The target was a deazaflavin-dependent nitroreductase family protein from Mycobacteriales, and the chain studied may be one domain of it. The binder was a nanobody, a single antibody domain that meets its target mainly through three loops, CDR1, CDR2 and CDR3. Both chains were numbered sequentially from their first residue.

Target sequence: MIKEFRENAGKVAGAYAGVDLILLTTIGAKSGKPHTTPLGPCYRGDTMYVSSFIEDKYPAWWYNIKANPQVRIEFRNKTHQGAGKVLEGVDYDEFAAWVLANNPLLADFQSKVERPIPLVVLTIAGEG

Starting nanobody sequence: QVQLVESGGGSVQAGGSLRLSCAASGTISSLLLIGWFRQAPGKEREGVAALTSTGRTAYYADSVKGRFTVSLDNAKNTVYLQMNSLKPEDTALYYCAALRPGDFPYFPPDNIDYWGQGTQVTVSA

Modelled complex:
């Protein structure tokens, strides 16, 4: 996955042709070391967000961003510095309502689990 | 664990139709995505279609959009691929594939948790 991403300018072929992936690098909450995960970015207008389809826990990158919002984003063969914001409280409720109405894959997954899906907004430095 | 068994392959003339079946030996609701790949001789295995385990949302490769339909029968624990307007380039070994829940919800071949044995589809001109 990571090797194919880097060798193909950030694209992965298959039934989902044209889907861009990112490599998200976070700072380990305990270790302080980098942790890189391939994720499928989602969009609400110009806002990039990510979630997870893990049923029984939140992913490591969620905890890492909550502890340190600094991230690195590799997208379309370019590397960017940026920040992640873990949505909570009223901000989560508003954004989640939109996601469940507009993102069928995440809506299907949320219907299967009691745990609220994690929602993290990603912002690339120098773009806002 | 989930086992996947395909059936329904065969030979048809161009313009014809076939329906492939994938019977699962486990609860489909425990999966994230179920779908179909194909491999023609001398080619890489490529994604054809995928379906969420609820059956509500389907994804298709551009080459089959409008011709193929993926669906779920919960009562039979079976996923179908209806193939219409078949072309000679659809000739391939067709595999059922499934993905468990995780961080990456997309259906590339190297991310698949379960594979079926494959069923041959041959489309003559």
């Amino acid at each position: 996955m990571i090797k194919e991403f880097r060798e193909n300018a950030g694209k992965v072929a298959g039934a989902y042709a044209g889907v861009d992936l990112i490599l998200l690098t976070t700072i380990g909450a305990k270790s302080g070391k980098p942790h890189t995960t391939p994720l499928g970015p989602c969009y609400r207008g110009d806002t990039m967000y990510v979630s997870s389809f893990i049923e029984d826990k939140y992913p490591a990158w969620w905890y890492n961003i909550k502890a340190n919002p600094q991230v690195r984003i590799e997208f379309r063969n370019k590397t960017h510095q940026g920040a992640g914001k873990v949505l909570e409280g009223v901000d989560y409720d508003e954004f989640a309502a939109w996601v469940l109405a507009n993102n069928p894959l995440l809506a299907d997954f949320q219907s299967k689990v009691e745990r609220p899906i994690p929602l993290v907004v990603l912002t690339i430095a120098g773009e806002g | 664990q989930v086992q996947l068994v395909e059936s329904g392959g065969g030979s048809v003339q161009a313009g014809g139709s076939l329906r492939l079946s994938c019977a699962a030996s486990g609860t489909i609701s425990s999966l994230l995505l179920i779908g179909w790949f194909r491999q023609a001789p001398g080619k890489e295995r490529e994604g054809v279609a995928a379906l969420t385990s609820t059956g509500r949302t389907a994804y298709y490769a551009d080459s089959v959009k409008g011709r193929f339909t993926v669906s779920l029968d919960n009562a039979k624990n079976t996923v179908y691929l209806q193939m219409n307007s078949l072309k000679p380039e659809d000739t391939a070994l067709y595999y059922c594939a499934a993905l468990r829940p995780g961080d990456f919800p997309y259906f590339p071949p190297d991310n698949i948790d379960y594979w079926g044995q494959g069923t041959q589809v041959t489309v003559s001109a």

The site on the target combined greasy and charged ground. Its loops supplied Met1, Tyr16, Leu21 and Phe53, its strands Val12, Val19, Pro38 and Leu39, and its helices Pro104, Leu105, Asp108 and Lys112. Glu4 and Glu55 added negative charge.

The starting nanobody was the first reference. In its modelled complex, Arg56 in CDR2 formed a salt bridge with target Asp108, and the backbones of Ser29 and Leu31 in CDR1 hydrogen-bonded to target Lys112. In CDR3, Phe104, Pro105 and Tyr106 packed on greasy ground, while Asp103 hydrogen-bonded to target Ser52 and Trp61. The structures and the binding outcomes reported here were all computed, not measured.

Mutant 1: Leu33Lys

The single edit Leu33Lys, in CDR1, gave a mutant far less likely to bind, by the model. The reference leucine had made only slight contact with target Tyr16 and Leu105. With lysine, the model settled on no trustworthy placement of the nanobody. A likely reason is that a charged side chain suited these largely greasy surroundings poorly. The reference was unchanged.

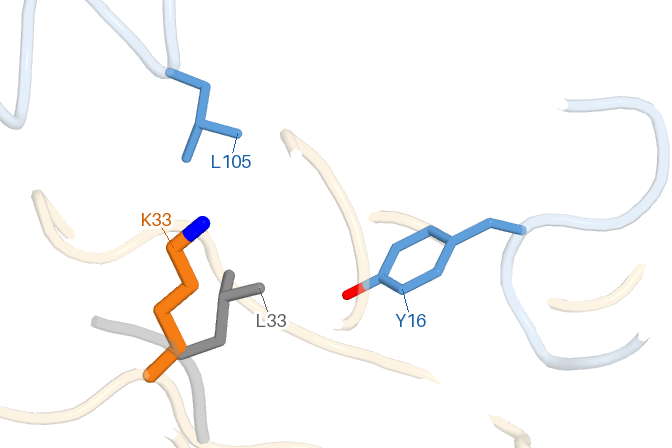
Leu33Lys beside target Tyr16 and Leu105, with the old side chain in gray, the new one in orange and the target's residues in blue. Only one of the repeated predictions is pictured each time, with dashes for its possible hydrogen bonds; only those that persist from model to model count as bonds in the text.

Mutant 2: Leu31Ile, Pro108Gly, Pro109Glu

This mutant combined Leu31Ile in CDR1 with Pro108Gly and Pro109Glu in CDR3. By the model, it was about as likely to bind as the reference. Position 31 kept its backbone hydrogen bond to target Lys112. Pro108 had packed against target Met1, whereas Gly108 only grazed Ala13; position 109 had no steady contact before or after. Contacts from Ser29, Tyr59 and Phe107 also disappeared, and nothing in the interface shows what offset these losses. None of the edits was carried forward.

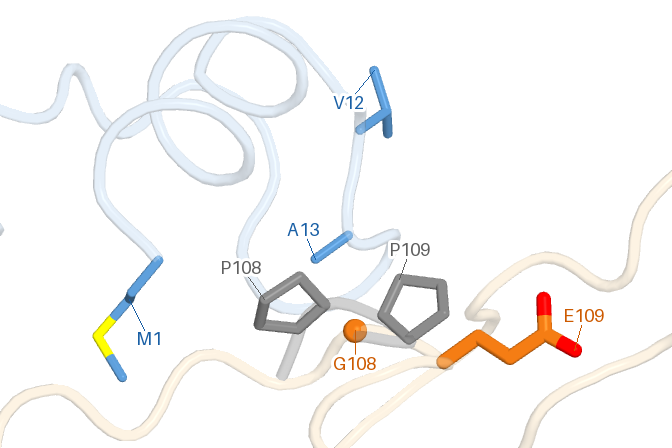
Pro108Gly and Pro109Glu near target Met1, Val12 and Ala13.

Mutant 3: Ser29Asn, Phe107Thr

Ser29Asn in CDR1 was paired with Phe107Thr in CDR3, and the mutant was less likely to bind, by the model. In the reference, the backbone of Ser29 hydrogen-bonded to target Lys112, and Phe107 packed against target Tyr16. No reliable complex was predicted for the mutant. Threonine is smaller than phenylalanine and lacks its ring, so weaker packing may have contributed, although the pair was never separated. The reference stood.

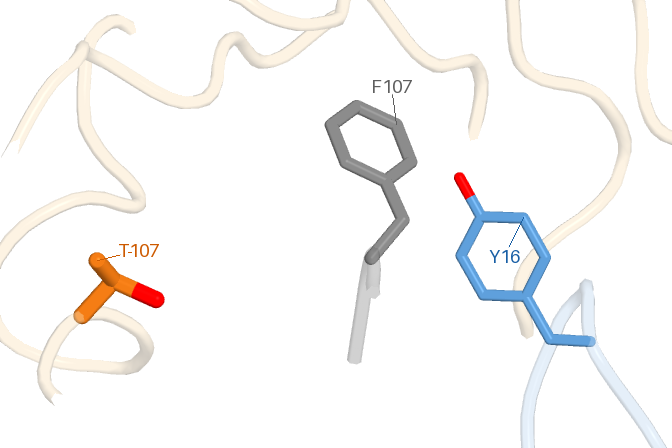
Phe107Thr beside target Tyr16.

Mutant 4: Leu32Tyr, Asp103Gly

With Leu32Tyr in CDR1 and Asp103Gly in CDR3, the nanobody became far less likely to bind, by the model. Leu32 had packed against target Phe53, while Asp103 had hydrogen-bonded to target Ser52 and Trp61. The model could not place the mutant with confidence. Glycine has no side chain to replace the aspartate's hydrogen bonds, which may explain part of the drop; the share due to Leu32Tyr is unknown. Neither edit was kept.

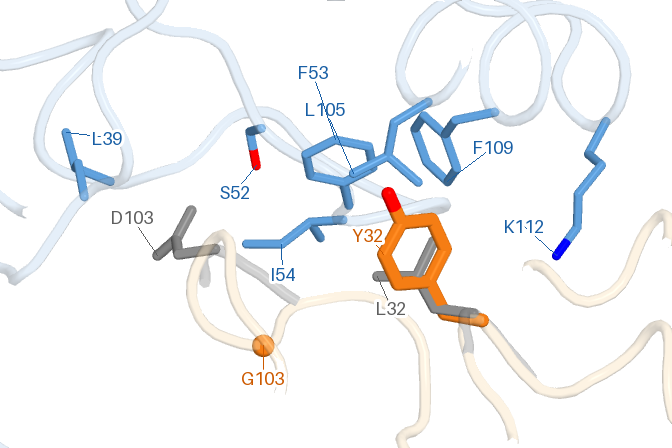
Leu32Tyr and Asp103Gly among target residues including Ser52, Phe53 and Lys112.

Mutant 5: Ser53Glu, Thr57Arg

Two CDR2 edits, Ser53Glu and Thr57Arg, were made together. The model rated the result far less likely to bind. Ser53 had hydrogen-bonded to target Lys112 and Thr57 had packed against target Pro104, but no dependable interface was predicted after the edits. Charge alone does not account for this, since glutamate is opposite in charge to Lys112. Both new side chains were much larger, and crowding is one possible cause. The reference remained in place.

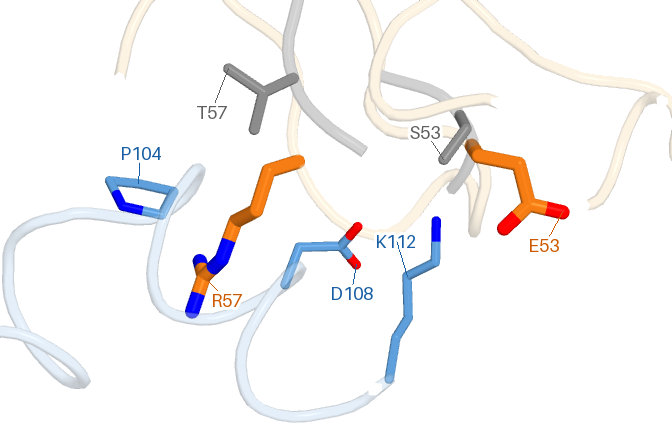
Ser53Glu and Thr57Arg near target Pro104, Asp108 and Lys112.

Mutant 6: Arg56Lys, Pro105Gly, Tyr106His

Arg56Lys in CDR2 was joined by Pro105Gly and Tyr106His in CDR3. This mutant was less likely to bind, by the model. Arg56 had formed the salt bridge with target Asp108, Pro105 had packed against target Phe53 and Leu105, and Tyr106 against target Tyr16 and Leu21. The predicted complex was too uncertain to show which contacts survived. Lysine kept the positive charge, so loss of greasy surface at 105 and 106 may have mattered more, but the edits were not isolated. All three were dropped.

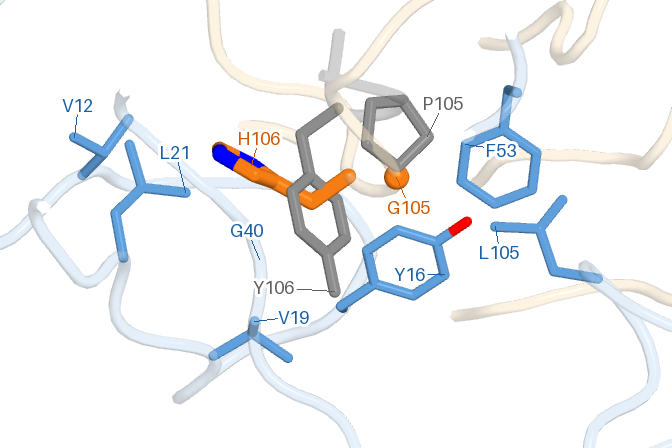
Pro105Gly and Tyr106His among target residues including Tyr16, Leu21, Phe53 and Leu105.

Mutant 7: Leu31Phe

Leu31Phe, a lone edit in CDR1, left the nanobody about equally likely to bind, by the model. The backbone hydrogen bond from position 31 to target Lys112 was present both before and after. The larger aromatic side chain gained no contact of its own, which fits the unchanged outcome. The reference kept its leucine.

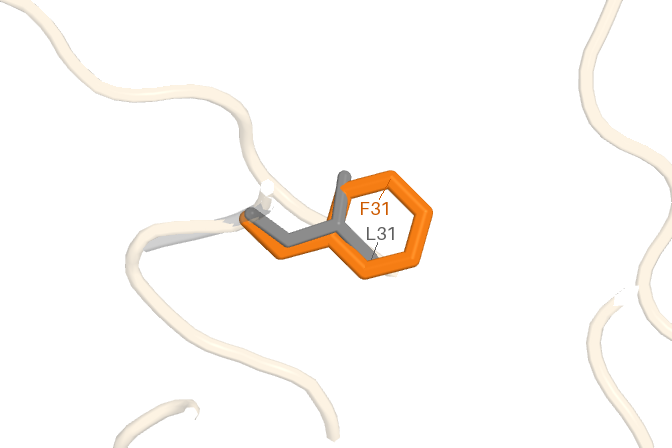
Leu31Phe in CDR1, with no target residue close enough to be drawn.

Mutant 8: Phe104Leu

Phe104Leu changed one residue in CDR3, and the mutant was more likely to bind, by the model. Phe104 had packed against target Met1 and Leu21; Leu104 packed against target Leu21 and Leu39, and neighboring Asp103 also gained contact with Leu39. Leucine is smaller than phenylalanine but still greasy, and so probably fitted this patch more closely. The mutant became the new reference, carrying Leu104 forward.

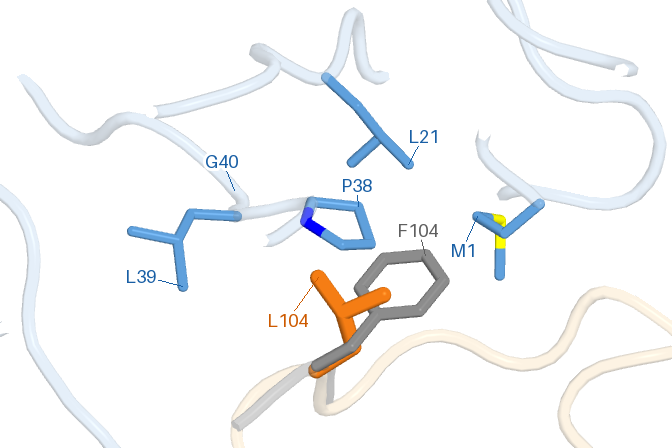
Phe104Leu among target Met1, Leu21, Pro38, Leu39 and Gly40.

Mutant 9: Leu31Val, Thr57Ile

Leu31Val in CDR1 and Thr57Ile in CDR2 were added to the new reference. Together they made the nanobody more likely to bind, by the model. Val31 preserved the backbone hydrogen bond to target Lys112. Thr57 had hydrogen-bonded to target Asp108, whereas Ile57 gave up those bonds and packed against target Pro104, Leu105 and Asp108. The greasier side chain may have suited Pro104 and Leu105, though the pair was not tested apart. Both edits were carried forward.

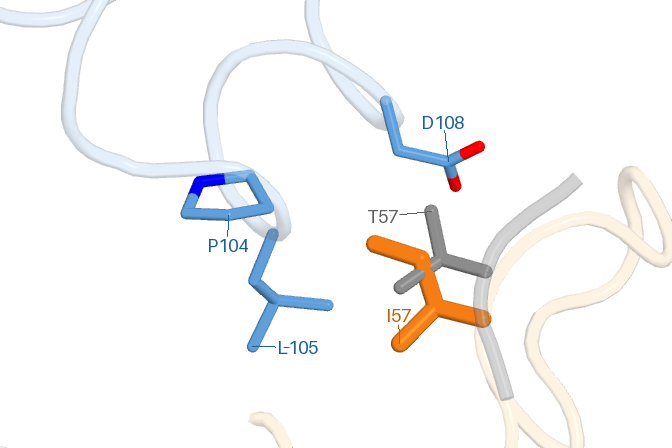
Thr57Ile beside target Pro104, Leu105 and Asp108.

Mutant 10: Leu104Asn, Pro109Glu, Asp110Gly

Three CDR3 edits, Leu104Asn, Pro109Glu and Asp110Gly, produced a mutant far less likely to bind, by the model. Leu104 had packed against target Leu21, Pro38 and Leu39, Pro109 had lightly touched target Gly14, and Asp110 had sat near target Glu4, a residue of like charge. No convincing placement emerged for the mutant. Polar asparagine was probably a poor match for the greasy patch, but its share of the loss cannot be separated. The reference was retained.

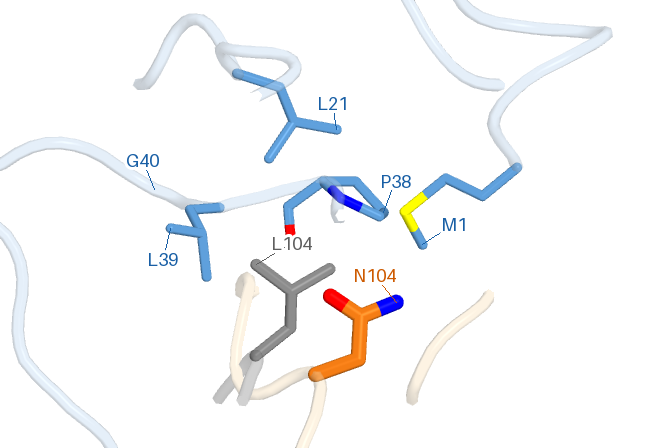
Leu104Asn among target Met1, Leu21, Pro38, Leu39 and Gly40.

Mutant 11: Arg56Lys, Gly102Arg, Asn111Val

Arg56Lys in CDR2 was combined with Gly102Arg and Asn111Val in CDR3. The outcome was a nanobody far less likely to bind, by the model. In the reference, Arg56 bridged to target Asp108 and hydrogen-bonded to target Ser111, Gly102 paired backbone to backbone with target Phe53 and Ile54, and Asn111 packed against target Met1. The model trusted no arrangement of the mutant. A bulky arginine in place of glycine may have disturbed the backbone pairing, though the other edits could also have contributed. None was adopted.

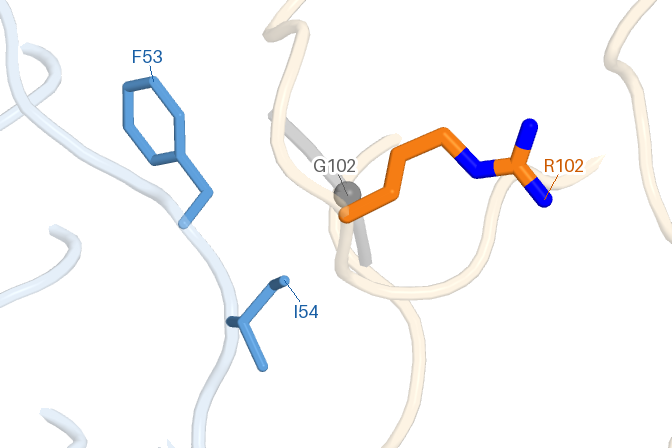
Gly102Arg beside target Phe53 and Ile54.

Mutant 12: Ala50Glu

The only edit was Ala50Glu, in CDR2. It left the nanobody far less likely to bind, by the model. Ala50 had packed on target Tyr16 and hydrogen-bonded to it through its backbone; with glutamate, the predicted complex lost its certainty. The larger, charged side chain probably crowded the tyrosine where small alanine had fitted. The reference kept Ala50.

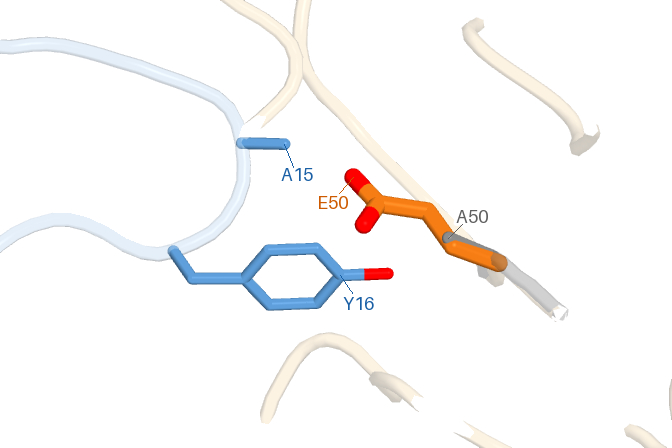
Ala50Glu beside target Ala15 and Tyr16.

Mutant 13: Pro109Thr

Pro109Thr, a single CDR3 edit, made the nanobody far less likely to bind, by the model. Pro109 had made only light contact with target Gly14, and the mutant yielded no secure pose. So slight a contact does not explain so large a drop. Proline was retained.

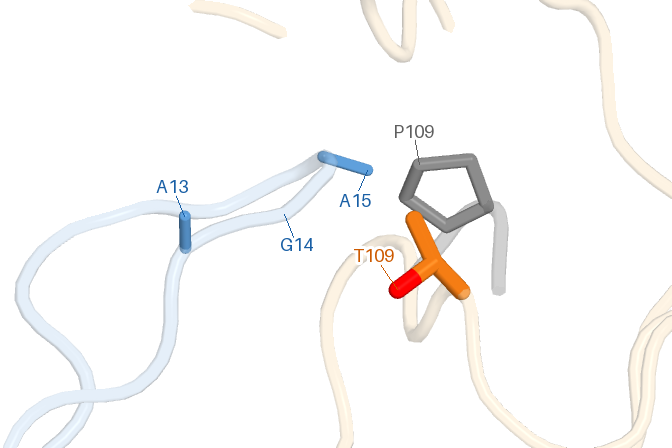
Pro109Thr near target Ala13, Gly14 and Ala15.

Mutant 14: Val31Thr, Ile57Gln, Asp103Leu

Val31Thr in CDR1, Ile57Gln in CDR2 and Asp103Leu in CDR3 were made together, and the mutant was far less likely to bind, by the model. Val31 had supplied its backbone hydrogen bond to target Lys112, and Ile57 had packed on target Pro104, Leu105 and Asp108. Asp103 had packed on target Thr37 and Leu39 while hydrogen-bonding to Ser52 and Trp61. The model offered no firm interface in their place. Leucine's side chain cannot form hydrogen bonds, a plausible part of the loss, but the three effects remain entangled. The reference did not change.

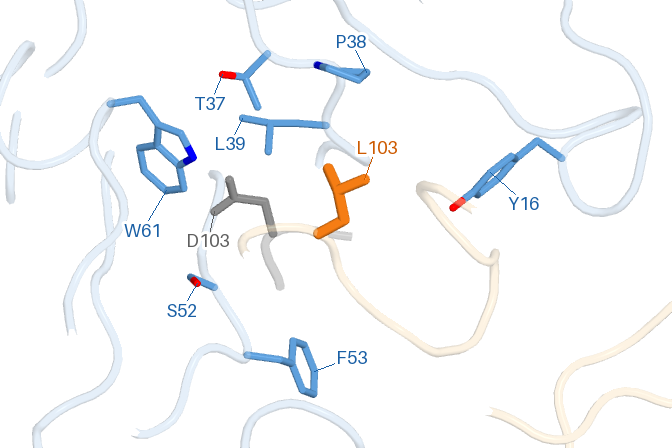
Asp103Leu among target residues including Thr37, Leu39, Ser52 and Trp61.

Mutant 15: Tyr59Arg, Pro105Ala, Asp110Ser

Tyr59Arg in CDR2 accompanied Pro105Ala and Asp110Ser in CDR3. By the model, this mutant was more likely to bind. Arg59 still packed against target Tyr16, and Ala105 still packed against target Phe53 and Leu105. Ser110 only lightly touched target Glu4, where Asp110 had placed a like charge. Relief of that repulsion may have helped, but no mutant isolated it. All three edits entered the reference.

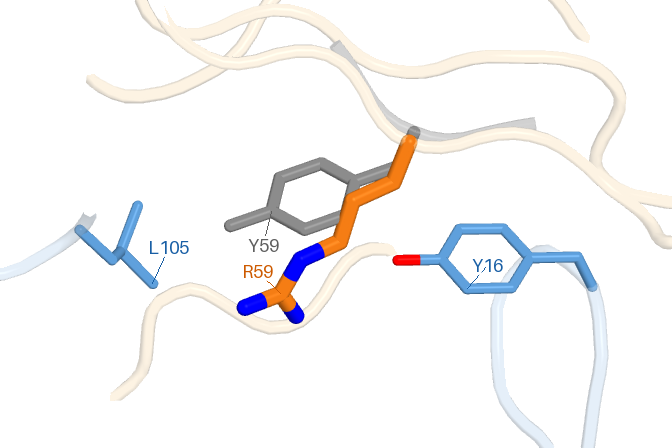
Tyr59Arg near target Tyr16 and Leu105.

The final design

The last mutant was the best overall, and the model rated it far more likely to bind than the starting nanobody. It carried Leu31Val, Thr57Ile, Tyr59Arg, Phe104Leu, Pro105Ala and Asp110Ser. Its interface was predicted with confidence. Tyr106 packed against several target residues, among them Met1, Val12 and Leu21, and its side chain hydrogen-bonded to the backbone of target Val12, Ala13 and Gly14.

Final nanobody sequence: QVQLVESGGGSVQAGGSLRLSCAASGTISSVLLIGWFRQAPGKEREGVAALTSTGRIARYADSVKGRFTVSLDNAKNTVYLQMNSLKPEDTALYYCAALRPGDLAYFPPSNIDYWGQGTQVTVSA

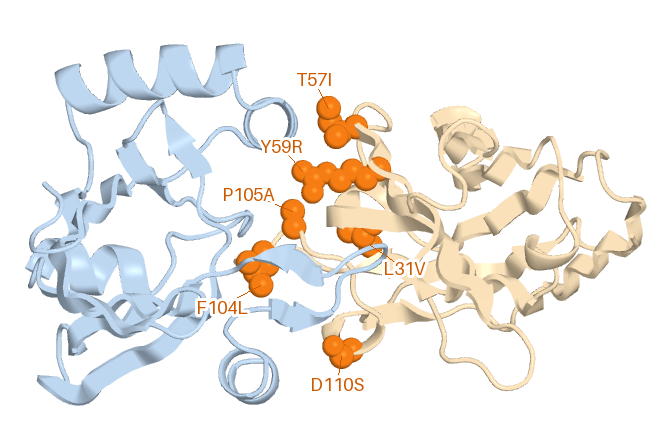
The whole final complex, with the target in pale blue, the nanobody in pale orange and the side chains changed from the start as orange spheres.

What this target wants from a binder

The predictions favored a greasy side chain at position 104, against target Leu21, Pro38 and Leu39. Leucine did better than phenylalanine there in a direct comparison, while asparagine appeared only in a much poorer combination. At position 57, isoleucine featured in an improved pair, and arginine and glutamine in far poorer combinations, so a greasy residue of moderate size seemed the safer choice.

The polar contacts also appeared worth keeping: Asp103 with target Ser52 and Trp61, and Arg56 with target Asp108. Every mutant that altered either residue did worse, though always alongside other edits. Position 31 tolerated phenylalanine on its own, consistent with a contact made through the backbone.

Small residues were favored at some close contacts. Ala50 was the clearest case, since glutamate alone was heavily penalized; Gly102 was probably similar. At position 105, alanine kept its packing in an improved mutant, whereas glycine appeared in a poorer one. Leu33 was best not exchanged for a charged lysine. Pro109 was best not exchanged for threonine, for reasons the contacts did not reveal. Near target Glu4, avoiding negative charge was reasonable but unproven, because serine and glycine at position 110 came in combinations with opposite outcomes.